Tuning a minibinder against a thioesterase domain

The chemical problem at this site is that an exposed strand edge, with backbone groups that need hydrogen-bond partners, lies beside a helical surface that mixes greasy and polar side chains. The target is a thioesterase domain-containing protein from Pseudomonadota, and a 93-residue minibinder has to suit both surfaces at once.

Target sequence: MPESTFTLADIDATLERVLAPWVRELGLRAEAVDADGVTLRLPFSESLRHAGGVVCGQVLMSAADTAMIVAIANALGNFRPMTTVSLTTNFMRPVIDGDVLVRANVLRLGKTVVFGEIELTGKDGKLAVQATTTYALL

Starting binder: SDYDADYTETVTVKKEGGKIKMTFKAVREDTGDEEVADITVKKKDLKTEAQIRAAAKGAAAKAKRVLSLKFGRELTDEQVVNSLALFMRHFSQ

A model of the two together, with the target as the first chain:
């Protein structure tokens, strides 16, 4: 059974290196890592809520995409240039407040294509957002 | 009203051939009725903040209803543009 090659510090360092400035301001931090993937924490901030009183779906999709990038880097044992081919996100429950745990799993690591899944859970521990994704390794 | 109903919401982003396709889908839980907005933009047209906002403005009318159903109320044009611009900004790299 392969072990994770990254520590939590390695995940945080990867986040610092790869994020666009506005995504970096979200404050995503490594929470857990294992052979299958990573868990990031999205800290709650009032600035993440829009006029409707919930955390913006765009923020949640950004966090999911970012978590998958670092999960792939963990699976590879290094960072490689990559791009999102597709990300399909289901918003099943609103996120009103509280931190969000973003769990990204690598389902299949191919030579040039990676399949993944992401789950976002709110402070109540219930699944709020689910996504499936395909990435191209460049 | 439609805004009082519960919806299952799906957003799909695909990158293909220098284009970014965004599909916003809302499915009404009690009837199964679907509302869908498909927006395609060229990645080359998203290089500056001004270009991103112009693309979002151009797509706002198509997305307004689907995004509004998610919120449970009709969004303003500015709210729709801001929402679309965030998606375009993130996925345009």
């Amino acid at each position: 059974m392969p072990e994770s090659t990254f520590t939590l510090a390695d995940i945080d360092a990867t986040l610092e290196r790869v994020l666009a400035p506005w995504v970096r301001e979200l404050g995503l931090r490594a929470e857990a890592v294992d052979a299958d993937g990573v868990t990031l924490r999205l800290p709650f901030s009032e600035s993440l809520r829009h006029a409707g009183g919930v955390v913006c779906g765009q923020v949640l999709m950004s966090a999911a995409d970012t978590a998958m990038i670092v999960a792939i880097a963990n699976a590879l044992g290094n960072f490689r240039p990559m791009t999102t081919v597709s990300l399909t996100t289901n918003f099943m429950r609103p996120v009103i407040d509280g931190d969000v745990l973003v769990r990204a799993n690598v389902l299949r690591l191919g030579k040039t294509v990676v399949f993944g899944e992401i789950e976002l859970t709110g402070k109540d521990g219930k699944l709020a957002v689910q996504a499936t994704t395909t990435y191209a390794l460049l | 009203s439609d805004y009082d109903a519960d919806y299952t919401e799906t957003v799909t982003v695909k990158k293909e051939g220098g284009k970014i396709k965004m599909t916003f889908k809302a499915v009404r839980e009690d009837t199964g009725d679907e509302e869908v907005a498909d927006i395609t933009v060229k990645k080359k047209d998203l290089k500056t903040e001004a270009q991103i906002r112009a693309a979002a403005k151009g797509a706002a009318a198509k997305a307004k209803r689907v995004l509004s159903l998610k919120f449970g109320r009709e969004l303003t044009d500015e709210q729709v543009v801001n929402s679309l611009a965030l998606f375009m900004r993130h996925f345009s790299q």

All structures and binding effects here come from a prediction model, with none measured in a laboratory.

The binder's first strand pairs with the target strand running from T83 to F91. Its second helix lies against target W22, Q58, M61, S62 and D65, while its first helix reaches target H50. Each round applies substitutions to the working design, meaning the best binder so far. Both chains have an F91, so watch which is meant.

Round 1 is K15L+S83Y. On the binder's first strand, K15 hydrogen bonds to target T83 and pairs with the V85 backbone; on its second helix, S83 hydrogen bonds to target Q58. Predicted affinity falls. The leucine keeps the backbone pairing and touches target T84, and the tyrosine rests on Q58. Trading hydrogen bonds for simple contact may be the cost at either position.

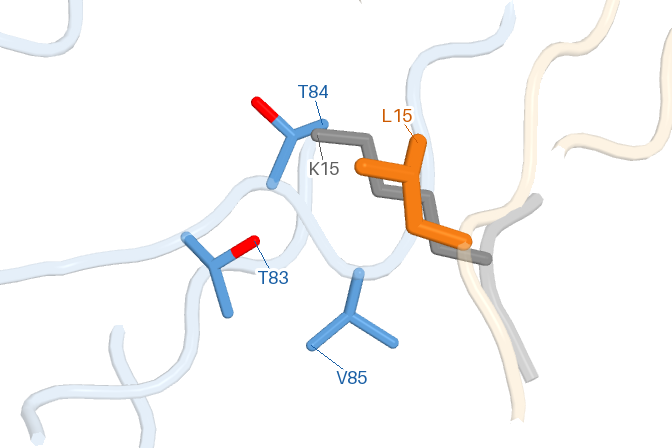
K15L beside target T83, T84 and V85, with the old side chain gray, the new one orange and target residues blue. These views use one predicted model apiece and draw its polar contacts as dashes; the discussion ignores those that don't recur across predictions.

Round 2 tries V13A+H90N. Binder V13 pairs with the backbone of target L87, while H90 touches target W22 and hydrogen bonds to S62 and D65. Computed binding goes down. The strand pairing survives, but the asparagine reaches only S62, so lost contact with W22 and D65 is a plausible cause, although the alanine could contribute.

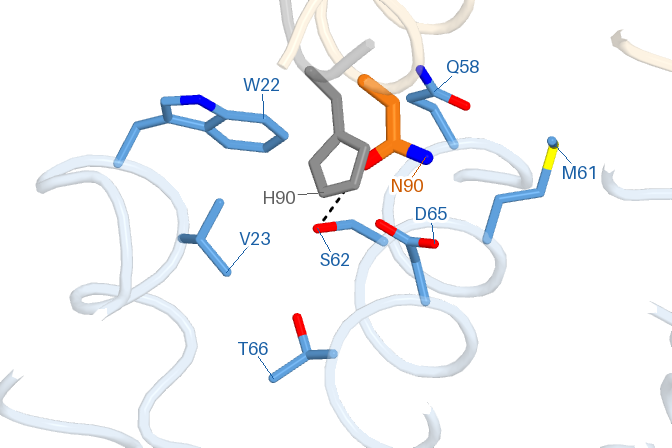
H90N among target W22, S62, D65 and their neighbours.

In round 3, K15R+S83L replaces the binder residues bonded to target T83 and Q58. The pair is predicted to be damaging. Arginine keeps the lysine's bonds and adds one to the target T84 backbone, whereas leucine touches Q58 without bonding. That casts suspicion on S83L without clearing K15R.

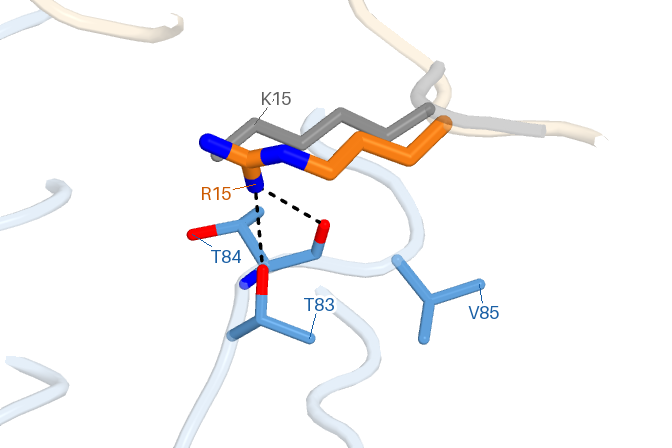
K15R next to target T83, T84 and V85.

Round 4 makes F91L alone, at a second-helix ring that sits against target M61, D65 and L87. Predicted affinity drops. Leucine only grazes M61, and binder K15 loses its bond to target T83. The smaller side chain probably cannot fill the space the ring occupies.

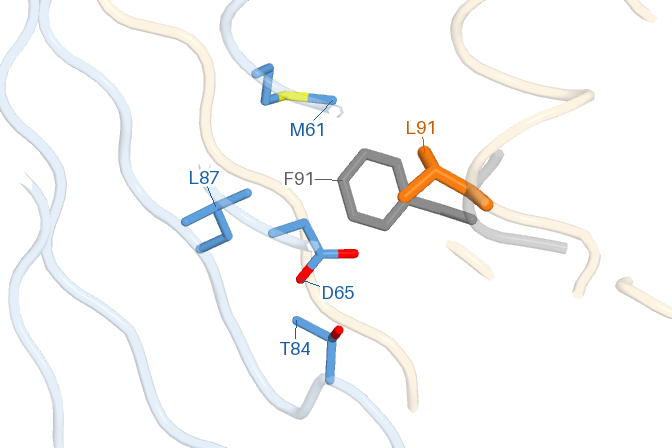
F91L with target M61, D65, T84 and L87.

Round 5 is Q79E, at a second-helix glutamine that just brushes target A51. Computed binding is essentially unchanged, and the substitution is not kept. Glutamate makes the same faint contact, so its charge seems to have little to act on.

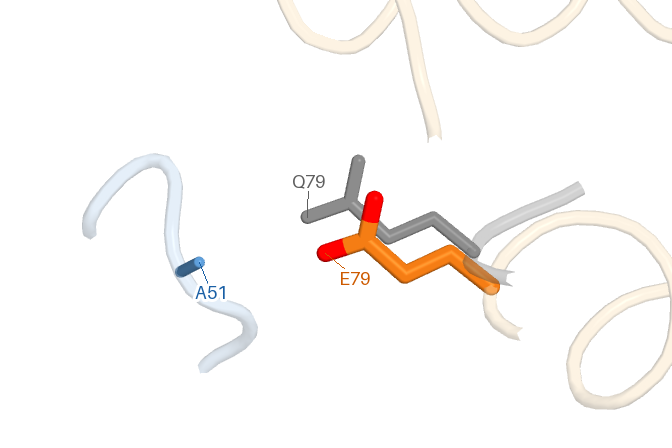
Q79E near target A51.

Round 6 brings E9R+K15H. Binder E9 lies against target F91 and pairs with its backbone, and K15 bonds to target T83. Predicted affinity falls. Arginine preserves the contacts at position 9, while histidine shifts from T83 to target T84, which makes K15H the likelier cause.

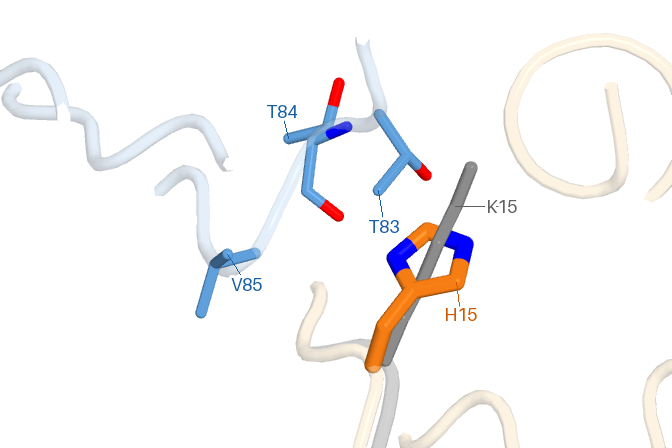
K15H alongside target T83, T84 and V85.

Round 7 combines K14H+F71S, where binder K14 touches target S86 and F71, on the first helix, leans on target H50. The pair is predicted to be tolerated, with no gain to keep. Both new residues make only glancing contacts, suggesting that the old ones contribute little.

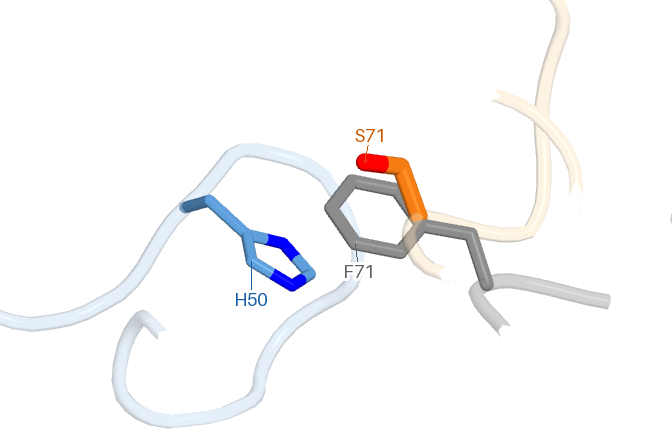
F71S near target H50.

Round 8 tests K14R+K15Y, at the lysines that meet target S86 and T83. Computed binding goes down. Arginine still touches S86, but tyrosine lies on target T84 and gives up the T83 bond, so position 15 again looks the more sensitive.

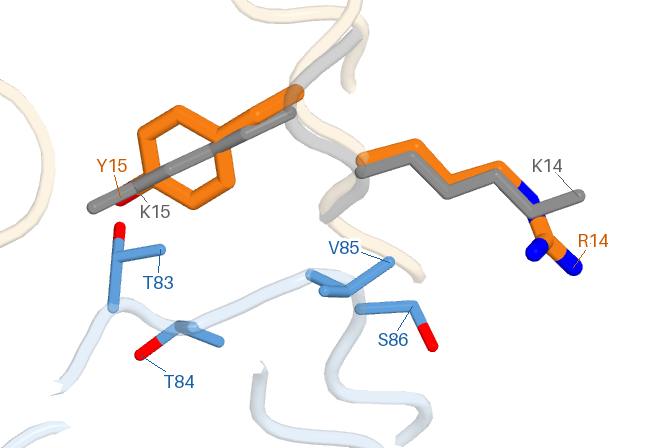
K15Y and K14R along target T83 to S86.

Round 9 is K14R+R73W. Binder K14 contacts target S86, and the loop residue R73 skims target A51 and G52. Predicted affinity holds about level, so neither is adopted. Tryptophan settles onto A51 and G52 to no evident benefit, and arginine keeps the S86 contact. The apparent harmlessness of K14R points toward K15Y in the previous round.

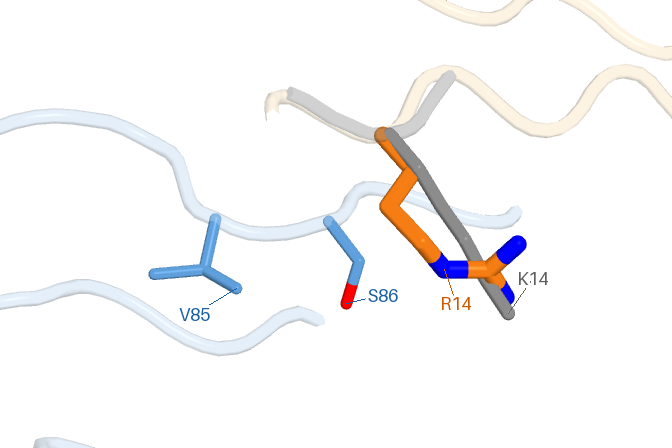
K14R beside target V85 and S86.

Round 10 shortens the same lysine, next to target S86, with K14S. Computed binding hardly moves, and the starting binder remains the working design. Serine also touches S86, so neither length nor charge appears important here.

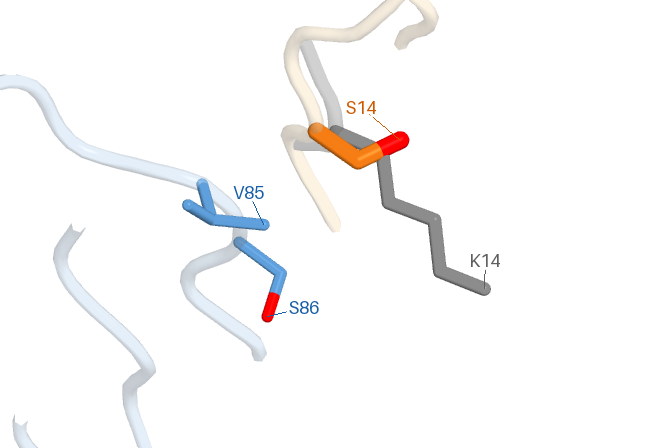
K14S beside target V85 and S86.

Round 11 introduces D38N+L86W. Binder D38, on the third strand, has no lasting target contact, and L86, on the second helix, touches target Q58. Predicted affinity rises, and both substitutions enter the working design. Tryptophan spreads across target L26, Q58, V59 and S62, hydrogen bonding to S62 and the Q58 backbone. An indole offers a broad face plus an NH donor, a good match for a mixed surface. It probably explains the gain, since binder N38 stays out of the interface, but neither is tested alone.

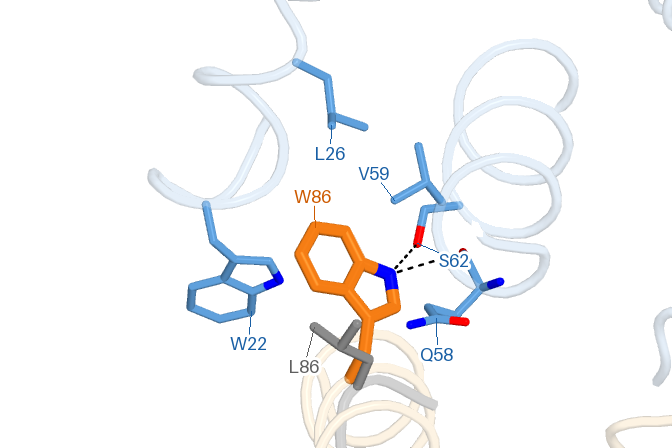
L86W among target W22, L26, Q58, V59 and S62.

Round 12 makes H90F, at the histidine bonded to target S62 and D65. It is predicted to be tolerated, though no better, and histidine stays. Phenylalanine contacts target W22, S62 and D65 without bonding, and binder W86 loses its hydrogen bonds and its contact with target V59. Ring packing may offset these losses in a way the smaller asparagine could not.

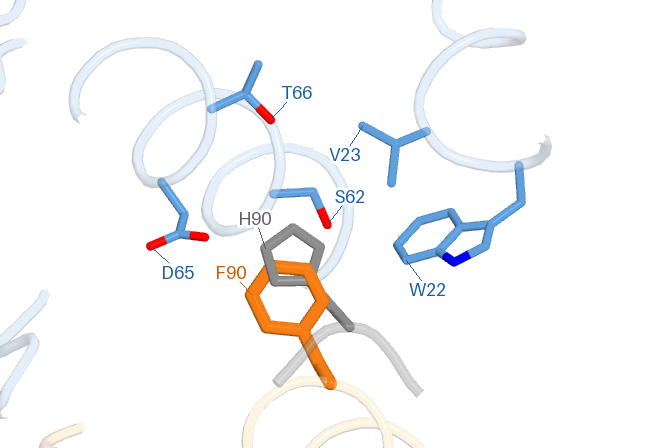
H90F with target W22, S62 and D65.

Round 13 tries T12E+S83F, where binder T12 hydrogen bonds to target T88 and S83 to target Q58. Computed binding declines. Glutamate retains the T88 contacts, while phenylalanine meets Q58 without a bond. Bulk at position 83 is again a reasonable suspect.

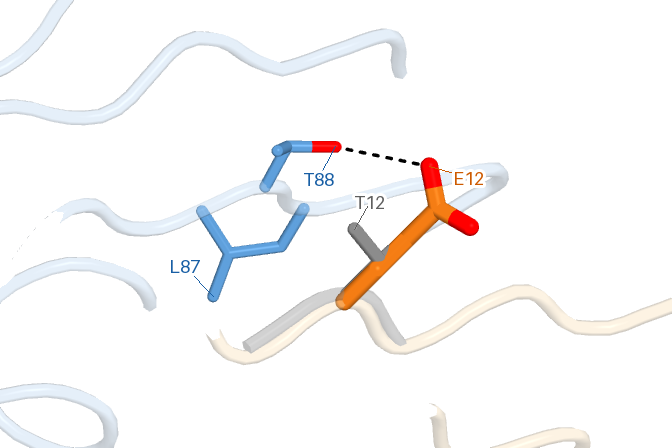
T12E beside target L87 and T88.

Round 14 is E9K+Q93L. Binder E9 pairs with and rests on target F91, and the terminal Q93 lightly touches target W22. Predicted affinity stays about the same, and the pair is left behind. Lysine keeps only the backbone bond, and leucine gains contact with W22. The effects may be small or may cancel.

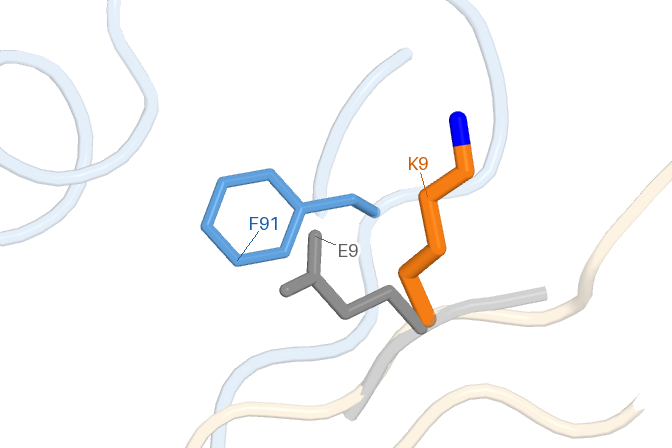
E9K next to target F91.

Round 15 makes F87S, removing a second-helix ring that lies on target Q58 and M61. Computed binding goes up, and the serine is carried forward. It scarcely reaches Q58, while binder K70 now touches target F91. The contacts do not really explain the gain, though relief of crowding beside binder W86 is one possibility.

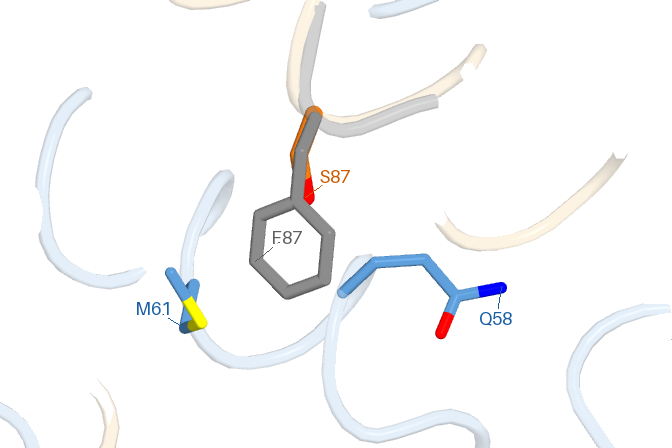
F87S with target Q58 and M61.

Round 16 pairs Q79T+F91R. Binder Q79 brushes target A51, and binder F91 sits against target M61, D65 and L87. Predicted affinity falls sharply. Threonine grazes target H50, and arginine forms a salt bridge with D65 but abandons M61 and L87. Binder S83 and W86 also lose bonds to target Q58, and K70 leaves target F91. Together with F91L, this suggests that a charge pair cannot repay the lost aromatic packing.

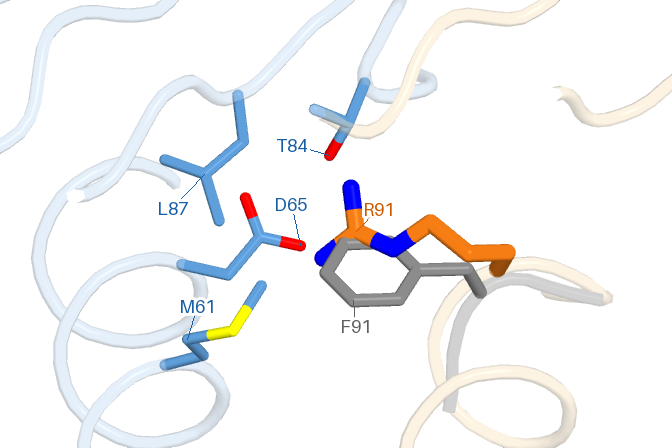
F91R among target M61, D65, T84 and L87.

Round 17 changes the first helix with K70F+F71Y. Binder K70 touches target F91, and F71 touches target H50 and G52. The pair is predicted to be advantageous and joins the working design. The new phenylalanine lies against target F91, while the tyrosine contacts target H50, A51 and V54 and hydrogen bonds to the G57 backbone. Binder R73 and Q79 gain contacts around target H50 to G52, although S83 loses its Q58 bond. Ring-to-ring packing and an anchored hydroxyl could both help.

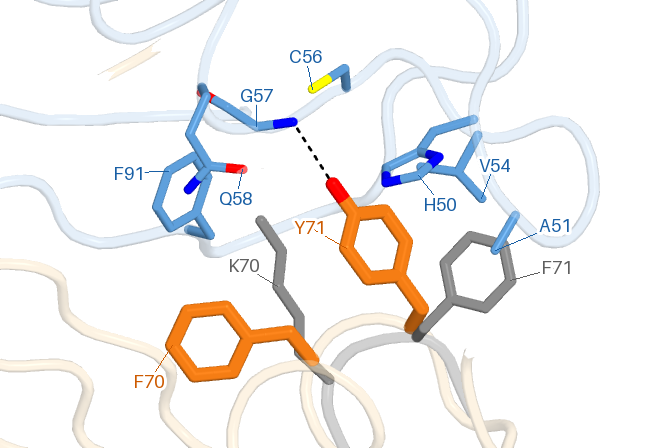
F71Y and K70F with target H50, A51, V54, G57 and F91.

Round 18 tests E9L+K15R. Binder E9 pairs with target F91, and K15 engages target T83, T84 and V85. Computed binding goes down. Leucine adds contact with target F91 and arginine bonds to T83 and the T84 backbone, while binder Y71 loses target A51. These contacts offer no clear explanation, but keeping the T83 bond is evidently no guarantee.

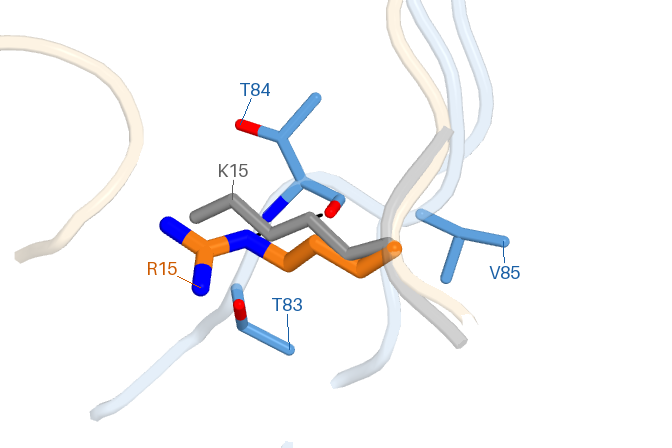
K15R against target T83, T84 and V85.

Round 19 is V13H+S83H. Binder V13 pairs with target L87, and S83 now hydrogen bonds to target H50. Predicted affinity falls. Binder H13 adds contact with target M61 and H83 bonds to target Q58, but Y71 loses its hold on target A51 and G57. The larger side chains may be nudging the tyrosine out of place.

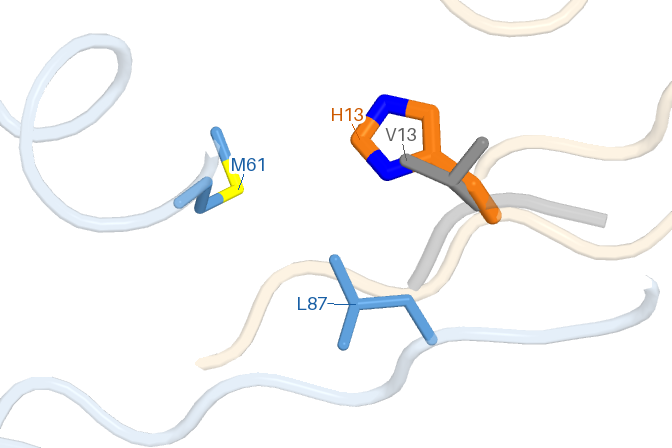
V13H near target M61 and L87.

The best design overall is the one from round 17, carrying D38N+K70F+F71Y+L86W+F87S. Its predicted affinity is far above that of the starting binder, and its interface is modelled with confidence.

Final binder: SDYDADYTETVTVKKEGGKIKMTFKAVREDTGDEEVANITVKKKDLKTEAQIRAAAKGAAAKAKRVLSLFYGRELTDEQVVNSLAWSMRHFSQ

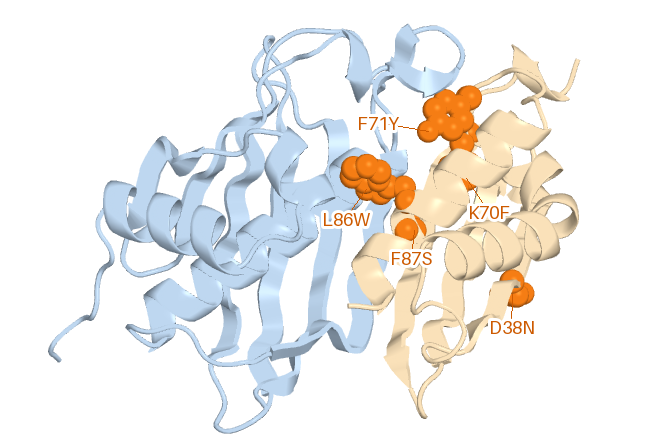
The final complex, with the target pale blue, the binder pale orange and side chains that differ from the start as orange spheres.

The predictions favor a binder whose positions 9, 11, 13 and 15 pair with the backbone of target F91, T89, L87 and V85, with V11 covering target M61 and threonines at 10 and 12 bonding to target N90 and T88. They favor lysine at 15 and a small serine at 83, since every replacement there accompanies lower computed binding, although always alongside another substitution. Binder position 14 looks permissive.

On the helices, the predictions favor well-placed rings: tryptophan at 86 across target L26, Q58, V59 and S62, phenylalanine at 91 against target M61 and L87, and histidine or phenylalanine at 90 by target S62 and D65. Phenylalanine at 70 and tyrosine at 71 are favored as a pair, reaching target F91 and the stretch from H50 to G57. Bulk does not help everywhere, as serine is preferred to phenylalanine at 87 with W86 present. The models argue against enlarging binder position 83, shrinking the ring at 91, or trading that ring for a salt bridge.